Student: A glutamate on a helix of DsrE, a sulfur reduction protein from Bacteroidota, offers both its side chain and its backbone to a nanobody. How does the rest of the binder fit around it?

Target sequence: MKTIFYSTVVIVMTLFTSCGSLAQNTVDTNKNNYVVLTKKVPQLEPIILTAEALKEEDGSNFGQFEVIICGKEIGDITDSSKMNGFIVRAENVGVKLVACGFSLNKFKVDTTKVPDEMKTVENGILYNLQLQKKGYNSLSL

Starting nanobody: QVQLVESGGALVQPGGSLRLSCAASGFTVSSRSMRWYRQAPGKEREWVAGMKRFDGDTSYEDSVKGRFTISRDDARNTVYLQMNSLKPEDTAVYYCNVLVDKRYWGQGTQVTVSS

Folding the sequences together gives this model.
């Protein structure tokens, strides 16, 4: 009687592993997805270190990792000496860098100098909440 | 060492088509966001098209949308810019660009659209 139950459990576990062939380049609600909102470019250092650690920990369950930069100091994203290293490291680990368009406009940032590698959204706070509605694990600094 | 070599520029008539190539070495084109820029005489270099690494999103400057297409051949380690319905204002030197440890540019390829 106990042996039959173990065999049933093994069959169920095998079926779950055969479903693991999902596409890796789309948002996958079965993976761990992350969003961090920050107001300061230097905070990208600990944020990217966190993404590296979570990628190691999660393995194939590592999904999307997005960072939204908002706030008074957003103009620092136009300084290539501050940003280029972060952009390269973000691409290496799988971090998407997102600029808040509201902040860019409010603080009069020259948008022609925003790195082309970054996505700009109209409102970074709204975008953060939209990602949370999709089940992203969220942290705001 | 990272190197980018553009080719495919030519003299064409308005309404014509060209395909530009950017052959890359020293990195894998699928591992980075890739971009095309152009520079007309006496003007600043301007962004034309981009392809982001992670979601494969392509984006285009407004004046080229629907006419230009960026694409990638991972087996040849090459990025392309298909240019259709060419106009005289598309006349420029075209560059590809990547950020690896710093920004790298090719030497460029001349596109001239003239009747």
């Amino acid at each position: 009687m106990k042996t039959i139950f173990y065999s049933t459990v093994v069959i169920v576990m095998t079926l779950f592993t055969s479903c693991g062939s999902l596409a890796q380049n789309t948002v996958d609600t079965n993976k761990n997805n992350y969003v961090v909102l920050t107001k300061k470019v230097p905070q990208l250092e600990p944020i990217i270190l966190t993404a590296e650690a979570l990628k190691e920990e999660d393995g194939s369950n590592f999904g999307q990792f997005e960072v939204i930069i908002c706030g008074k100091e957003i103009g620092d994203i136009t300084d290539s000496s501050k940003m280029n290293g972060f952009i390269v490291r973000a691409e290496n680990v799988g971090v998407k860098l997102v600029a808040c368009g509201f902040s860019l406009n409010k603080f009069k940032v020259d948008t022609t100098k925003v790195p082309d590698e970054m996505k700009t959204v109209e409102n970074g706070i709204l975008y953060n909440l939209q990602l949370q509605k999709k089940g992203y694990n969220s942290l705001s600094l | 060492q990272v190197q980018l070599v553009e080719s495919g520029g030519a003299l064409v008539q308005p309404g014509g088509s060209l395909r530009l190539s950017c052959a890359a070495s020293g990195f894998t084109v699928s591992s980075r966001s890739m971009r095309w820029y152009r520079q007309a005489p006496g003007k600043e270099r301007e962004w034309v098209a981009g392809m982001k690494r992670f979601d494969g999103d392509t984006s285009y400057e407004d004046s080229v949308k629907g006419r230009f297409t960026i694409s990638r051949d991972d087996a040849r380690n090459t990025v392309y810019l298909q240019m259709n319905s060419l106009k005289p204002e598309d006349t420029a030197v075209y560059y590809c660009n990547v950020l690896v440890d710093k920004r790298y540019w090719g030497q460029g390829t001349q596109v001239t659209v003239s009747s």

Tutor: The structures here are models, and every effect on binding is computed from them rather than measured. Numbering runs sequentially along each chain, not by an antibody scheme.

That glutamate is the target's Glu91, and it hydrogen-bonds with the binder's Ser33 in CDR1 and Arg53 in CDR2. Nearby, binder Arg32 bonds to target Asn92, Phe54 rests on Glu91 and Gly94, and Leu99 in CDR3 covers Asn84, Ile87 and Val88. An acidic target loop, Asp116 and Glu117, meets binder Arg35, Tyr37, Trp47 and Arg103, while binder Asp55 pairs with Lys96 on a target strand.

Student: What does R32F/F54R do to binding?

Tutor: Decline, by prediction. The variant gives up the Arg32 hydrogen bond to target Asn92 and the Phe54 packing against Glu91 and Gly94. No reliable pose emerges, and either edit could be responsible.

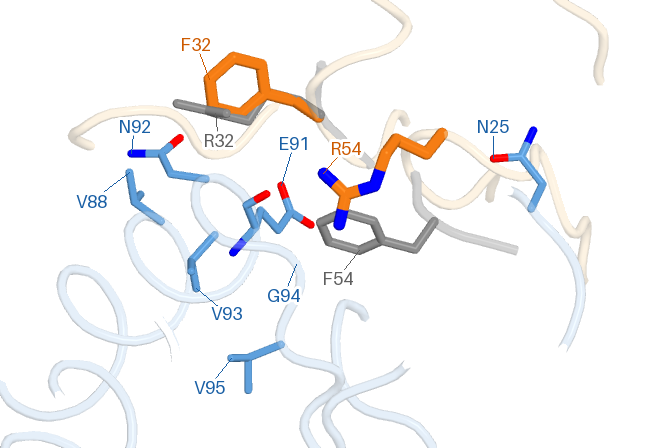
R32F/F54R laid onto the earlier pose, with old side chains gray, new ones orange, and target residues including Glu91, Asn92 and Gly94 blue. In every panel, a dashed line is a polar contact in that particular model; a bond that most other predictions lack is treated as absent in the text.

Student: If we swap in F54K, does the binder hold on any differently?

Tutor: Yes, it is predicted to lose hold. A flexible, charged lysine probably substitutes poorly for a ring lying against target Glu91 and Gly94, especially with the target's Lys96 nearby. Its own contacts are uncertain.

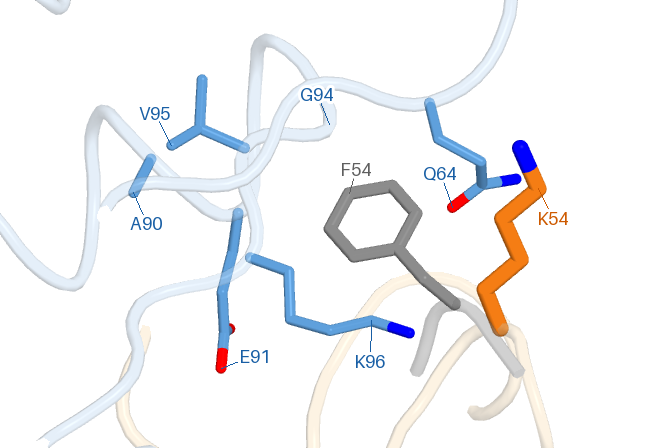
F54K beside target Glu91, Gly94, Val95 and Lys96.

Student: Is R35N harmful or helpful?

Tutor: Very helpful, the prediction says. Arg35 in CDR1 forms salt bridges with target Asp116 and Glu117, whereas asparagine only grazes them. Lost bridges don't explain a gain, though the long arginine may crowd that loop. This variant becomes the incumbent, the design that subsequent edits build on.

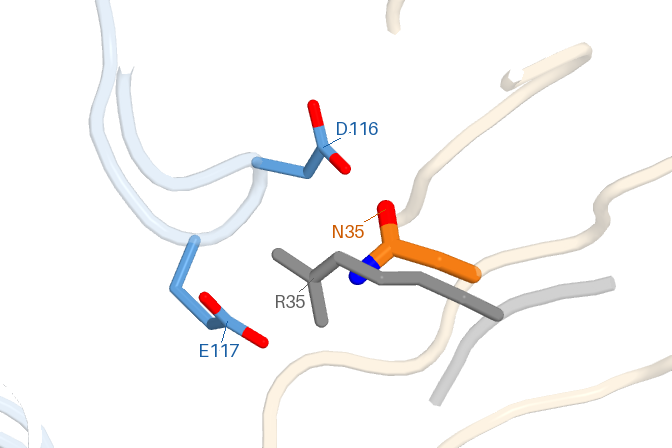
R35N beside target Asp116 and Glu117.

Student: R32H would impair recognition of the target. True?

Tutor: True, predicted recognition falls sharply. Histidine is shorter than arginine and mostly neutral, so it may fail to keep the hydrogen bond to target Asn92. The variant cannot be placed with confidence.

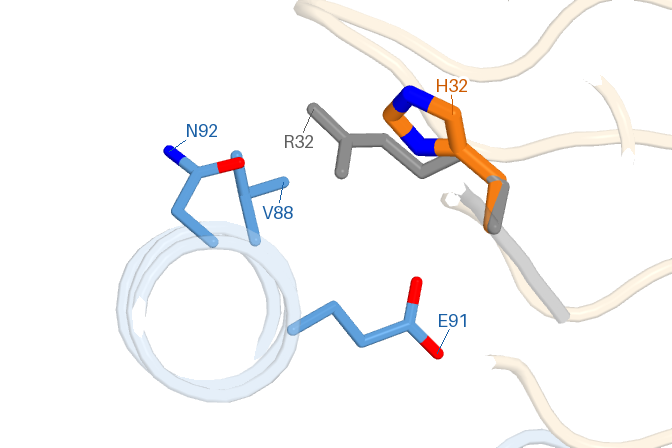
R32H laid onto the earlier pose, near target Val88, Glu91 and Asn92.

Student: Would you estimate that K52Y/D57E improves, impairs or maintains binding?

Tutor: It likely improves it, as modelled. In CDR2, Tyr52 gives up the lysine's hydrogen bond to the target's Asp116 backbone but extends the packing from Glu117 and Met118 to Lys119. Binder Asp57 hardly reaches Lys119, while the longer Glu57 forms a salt bridge with it. Either edit could supply the gain, and both join the incumbent.

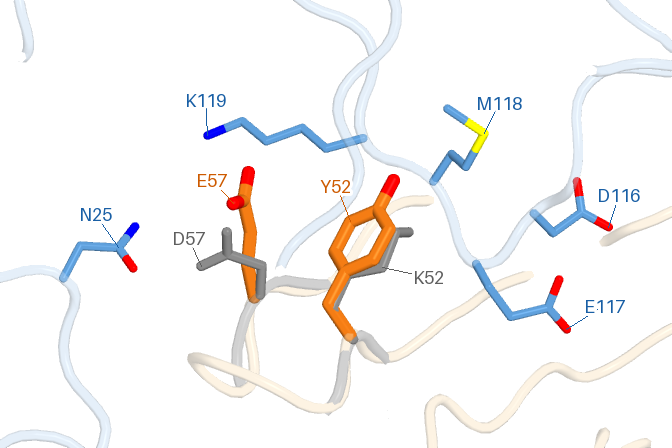
K52Y/D57E with the old binder laid onto the new pose, beside target Asp116 through Lys119.

Student: Give me a verdict on the effect of R32S.

Tutor: Decline, and a steep one in the prediction. Serine can form hydrogen bonds, but probably cannot span the distance to target Asn92 as arginine does. There is no dependable pose to check that against.

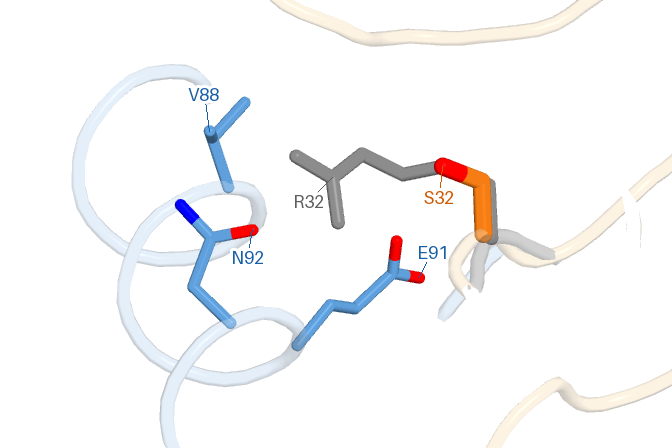
R32S near target Val88, Glu91 and Asn92.

Student: Does the binder's grip change with R53Y/R103I?

Tutor: Yes, its expected grip is much weaker. Arg53 bonds to the target's Glu91 backbone, and Arg103 in CDR3 pairs with target Glu117. Removing positive charges near these acids is a plausible cause, but the new arrangement is unresolved and the edits can't be separated.

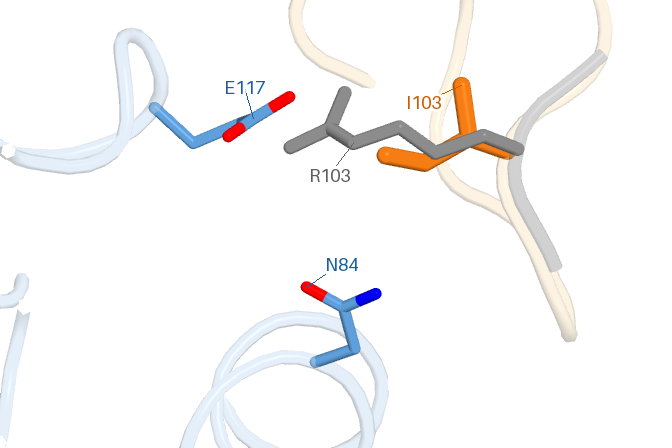
R103I laid onto the earlier pose, near target Asn84 and Glu117.

Student: Does V100A help or harm?

Tutor: It helps, going by the prediction, and enters the incumbent. Valine and alanine at this CDR3 position both just brush target Val88, so the contacts leave the gain unexplained.

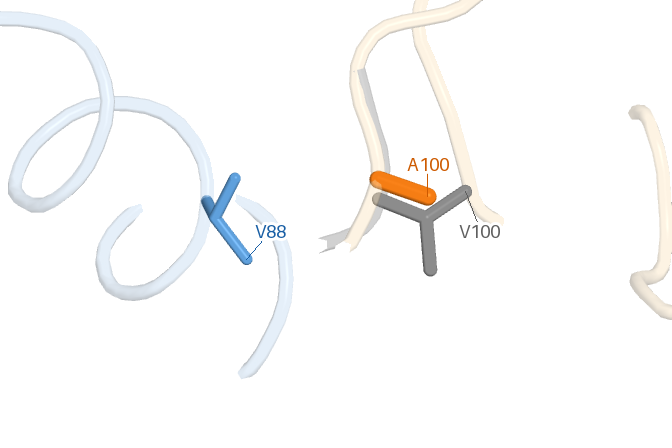
V100A beside target Val88.

Student: True or false: F54P/K102E would impair recognition?

Tutor: True, modelled recognition suffers badly, and no convincing pose remains. In the incumbent, Phe54 lies against target Glu91, Gly94, Val95 and Lys96, while Lys102 in CDR3 has no lasting contact. The cause could be the lost ring, the charge reversal against a partly acidic site, or their combination.

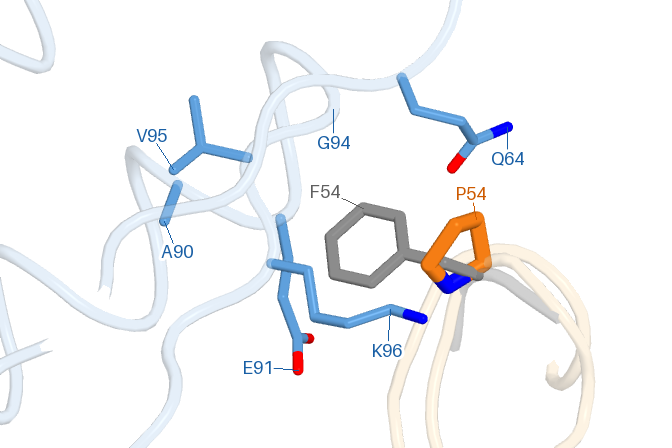
F54P laid onto the earlier pose, near target Glu91, Gly94, Val95 and Lys96.

Student: What is your estimate for S33A/A100P: better, worse or unchanged?

Tutor: Likely much worse, as computed. Ser33 bonds to target Glu91 through both backbone and side chain, and alanine lacks its hydroxyl. Ala100 only skims target Val88, but proline could bend CDR3. With no trustworthy pose, both explanations stay open.

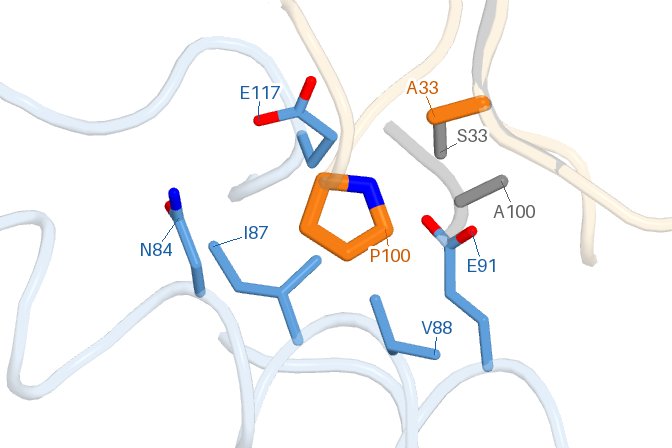
S33A/A100P laid onto the earlier pose, near target Val88, Glu91 and Glu117.

Student: Sum up S33R.

Tutor: Decline, predicted to be large. The small Ser33 bonds to target Glu91 while nestling against Glu117. Arginine might seem a match for those acids, yet the variant finds no clear placement, which suggests that fit matters more than charge here.

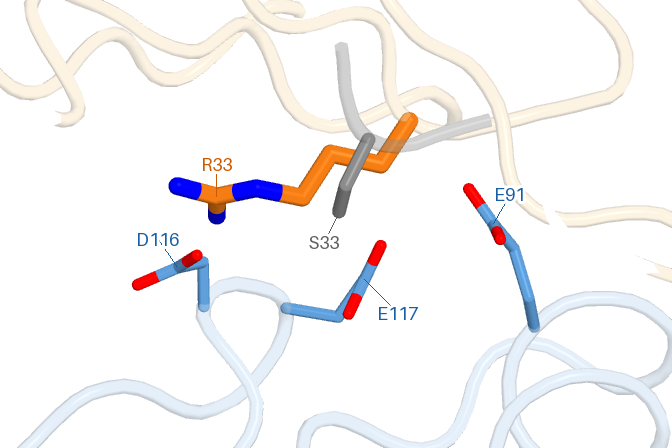
S33R beside target Glu91, Asp116 and Glu117.

Student: With R32V/N35P swapped in, does the binder hold differently?

Tutor: Yes, its modelled hold is far poorer, with no settled pose. In this incumbent, Arg32 forms a salt bridge with target Glu91 besides bonding to Asn92, and valine's side chain can do neither. Asn35 has little contact to lose, although proline there could disturb the nanobody's backbone.

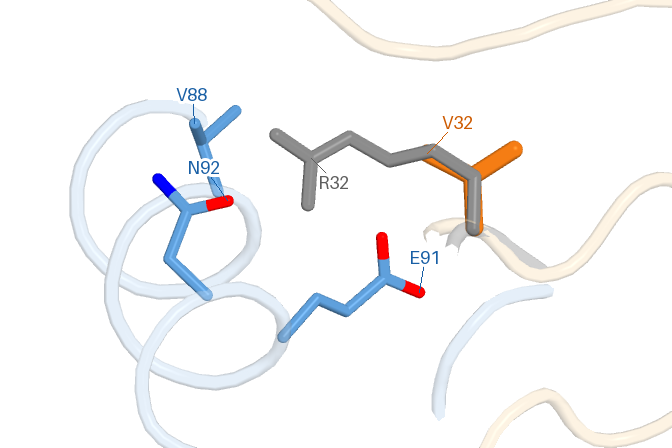
R32V near target Val88, Glu91 and Asn92.

Student: Is Y52D/R53Y helpful or harmful?

Tutor: Very harmful, according to the prediction. Tyr52 lies along target Glu117, Met118 and Lys119 and bonds to the Met118 backbone, while Asp52 instead pairs with Lys96. Tyr53 trades the arginine's bond to the Glu91 backbone for bonds to the backbones of target Ala90 and Val95. The pose shifts, binder Glu57 gains a bridge to Lys96, and Phe54 leaves Glu91. The new polar contacts apparently don't repay what is lost.

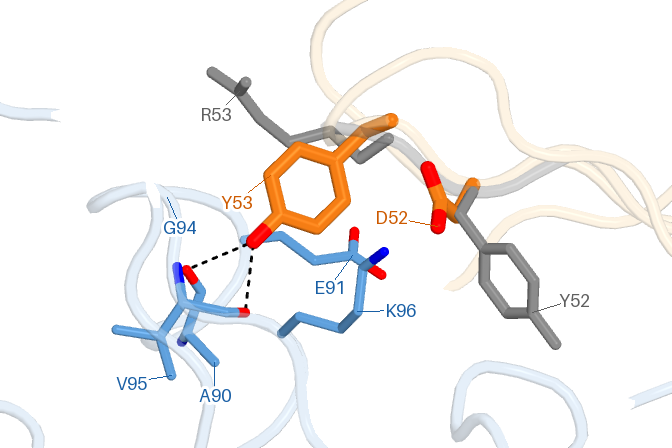
Y52D/R53Y with the old binder laid onto the new pose, near target Ala90, Glu91, Val95 and Lys96.

Student: Suppose I say R32N/F54G would impair recognition. Is that true?

Tutor: True, it is expected to drop severely. Asparagine lacks the reach and charge that Arg32 brings to target Glu91 and Asn92. Glycine removes the ring lying on the neighbouring surface and may loosen CDR2. No firm pose shows which matters more.

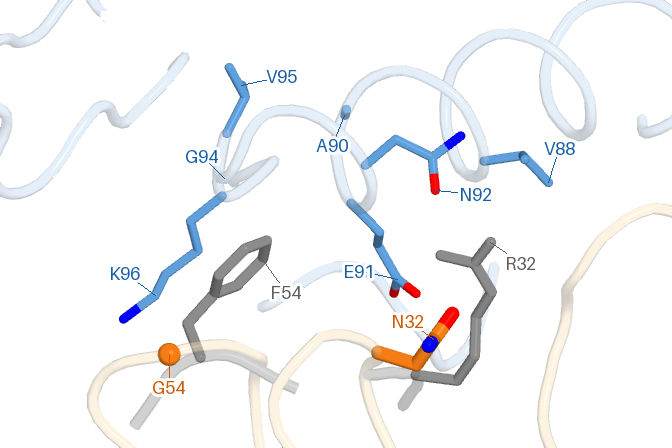
R32N/F54G near target Glu91, Asn92, Gly94 and Lys96.

Student: Estimate whether D101K improves, impairs or maintains binding.

Tutor: It likely maintains it, by prediction. Neither side chain at this CDR3 position keeps in touch with the target. Elsewhere, binder Glu57 picks up a salt bridge with target Lys96, without evident benefit. The incumbent keeps Asp101.

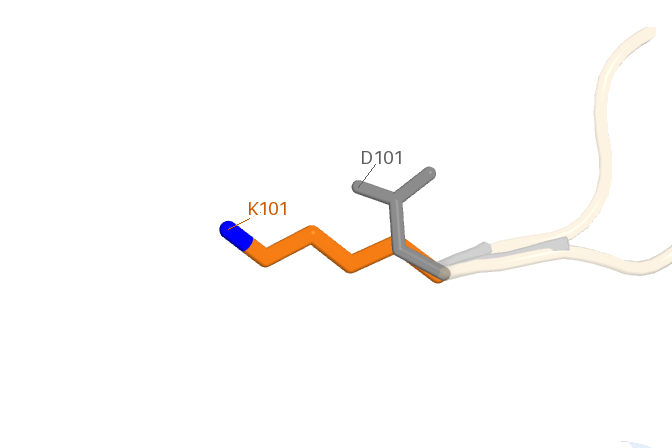
D101K, with no target residue close enough to be drawn.

Student: Which word describes the consequence of R32G?

Tutor: Decline, a large one as modelled, and the pose becomes uncertain. Glycine has no side chain to offer target Glu91 or Asn92. Together with histidine and serine, it suggests that this position needs arginine's long reach and charged tip.

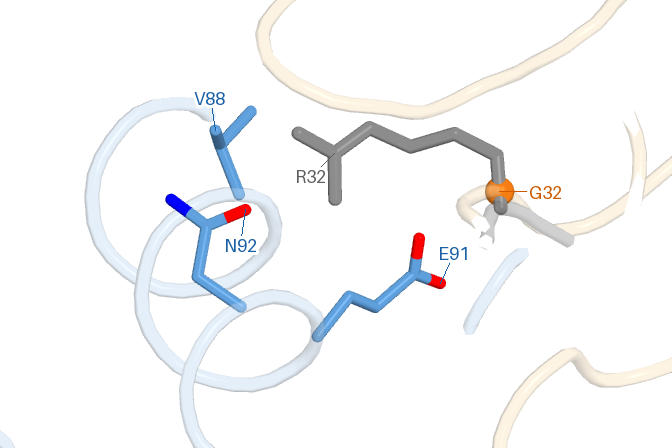
R32G laid onto the earlier pose, near target Val88, Glu91 and Asn92.

Student: If we swap in F54P/D101K, is the hold any different?

Tutor: Yes, it is predicted to hold on better, and it becomes the incumbent. Pro54 keeps the phenylalanine's contact with target Gly94 and Lys96 but drops Glu91 and Val95. Binder Tyr52 and Asp55 now press against Lys96, and Glu57 bridges to it. Lys101 still has no stable partner.

Since D101K alone changes little, proline appears to help in its company, perhaps by shaping CDR2 around Lys96. That also casts suspicion on K102E in the earlier proline variant, though neither F54P nor K102E appears alone.

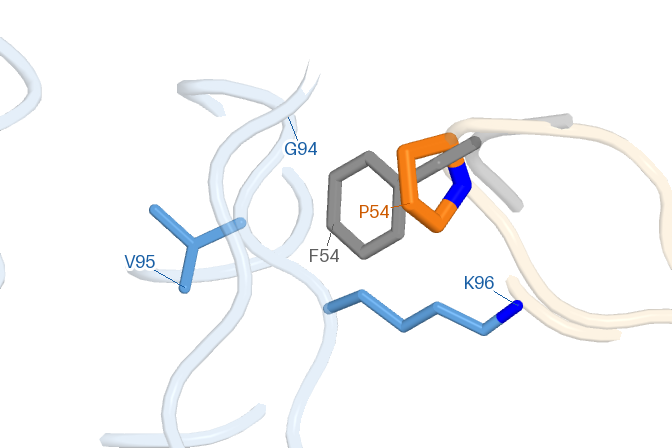
F54P with the old binder laid onto the new pose, beside target Gly94, Val95 and Lys96.

Student: Is S33N/L99S harmful or helpful?

Tutor: Strongly harmful, on the computed evidence. Asparagine may be too large for the place Ser33 occupies between target Glu91 and Glu117. Serine lacks the hydrophobic surface that Leu99 lays against target Asn84, Ile87, Val88 and Glu117. The variant has no credible pose, and neither edit can be singled out.

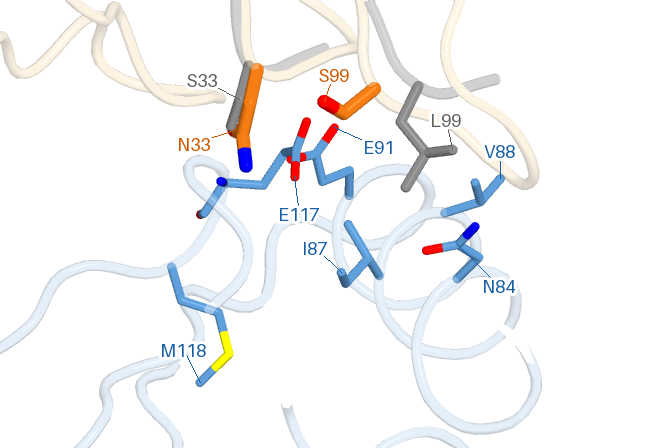
S33N/L99S laid onto the earlier pose, near target Ile87, Val88, Glu91 and Glu117.

Student: Which design comes out best overall?

Tutor: The one carrying R35N/K52Y/F54P/D57E/V100A/D101K. It is predicted to bind far better than the start, and its interface is modelled with confidence.

Its sequence: QVQLVESGGALVQPGGSLRLSCAASGFTVSSRSMNWYRQAPGKEREWVAGMYRPDGETSYEDSVKGRFTISRDDARNTVYLQMNSLKPEDTAVYYCNVLAKKRYWGQGTQVTVSS

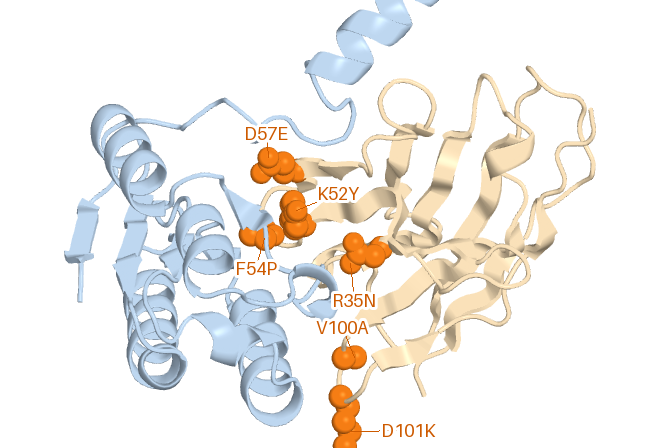
The whole final complex, with the target pale blue, the binder pale orange and side chains that differ from the start as orange spheres.

Student: So what does this target want from a binder?

Tutor: At the target's helix, the predictions favor a long, positive Arg32 reaching Asn92 and a small Ser33 bonding to Glu91. They also favor keeping Arg53 on the Glu91 backbone, a hydrophobic Leu99 over Ile87 and Val88, and Arg103 paired with Glu117, though that evidence comes only from combined edits.

Around target Lys96 and Lys119, they favor a CDR2 with aromatic Tyr52, acidic Asp55 and Glu57, and a compact Pro54, at least alongside Lys101. Framework Tyr37 and Trp47 hold target Asp116, but no variant tests them. Where the binder only grazes the target, asparagine beats arginine at position 35, and alanine beats valine at 100.

The predictions argue against replacing Arg32, putting bulk at 33, or placing a positive charge at 54. They also caution against judging an edit by its salt bridges alone, since the largest predicted gain comes from an edit that gives some up.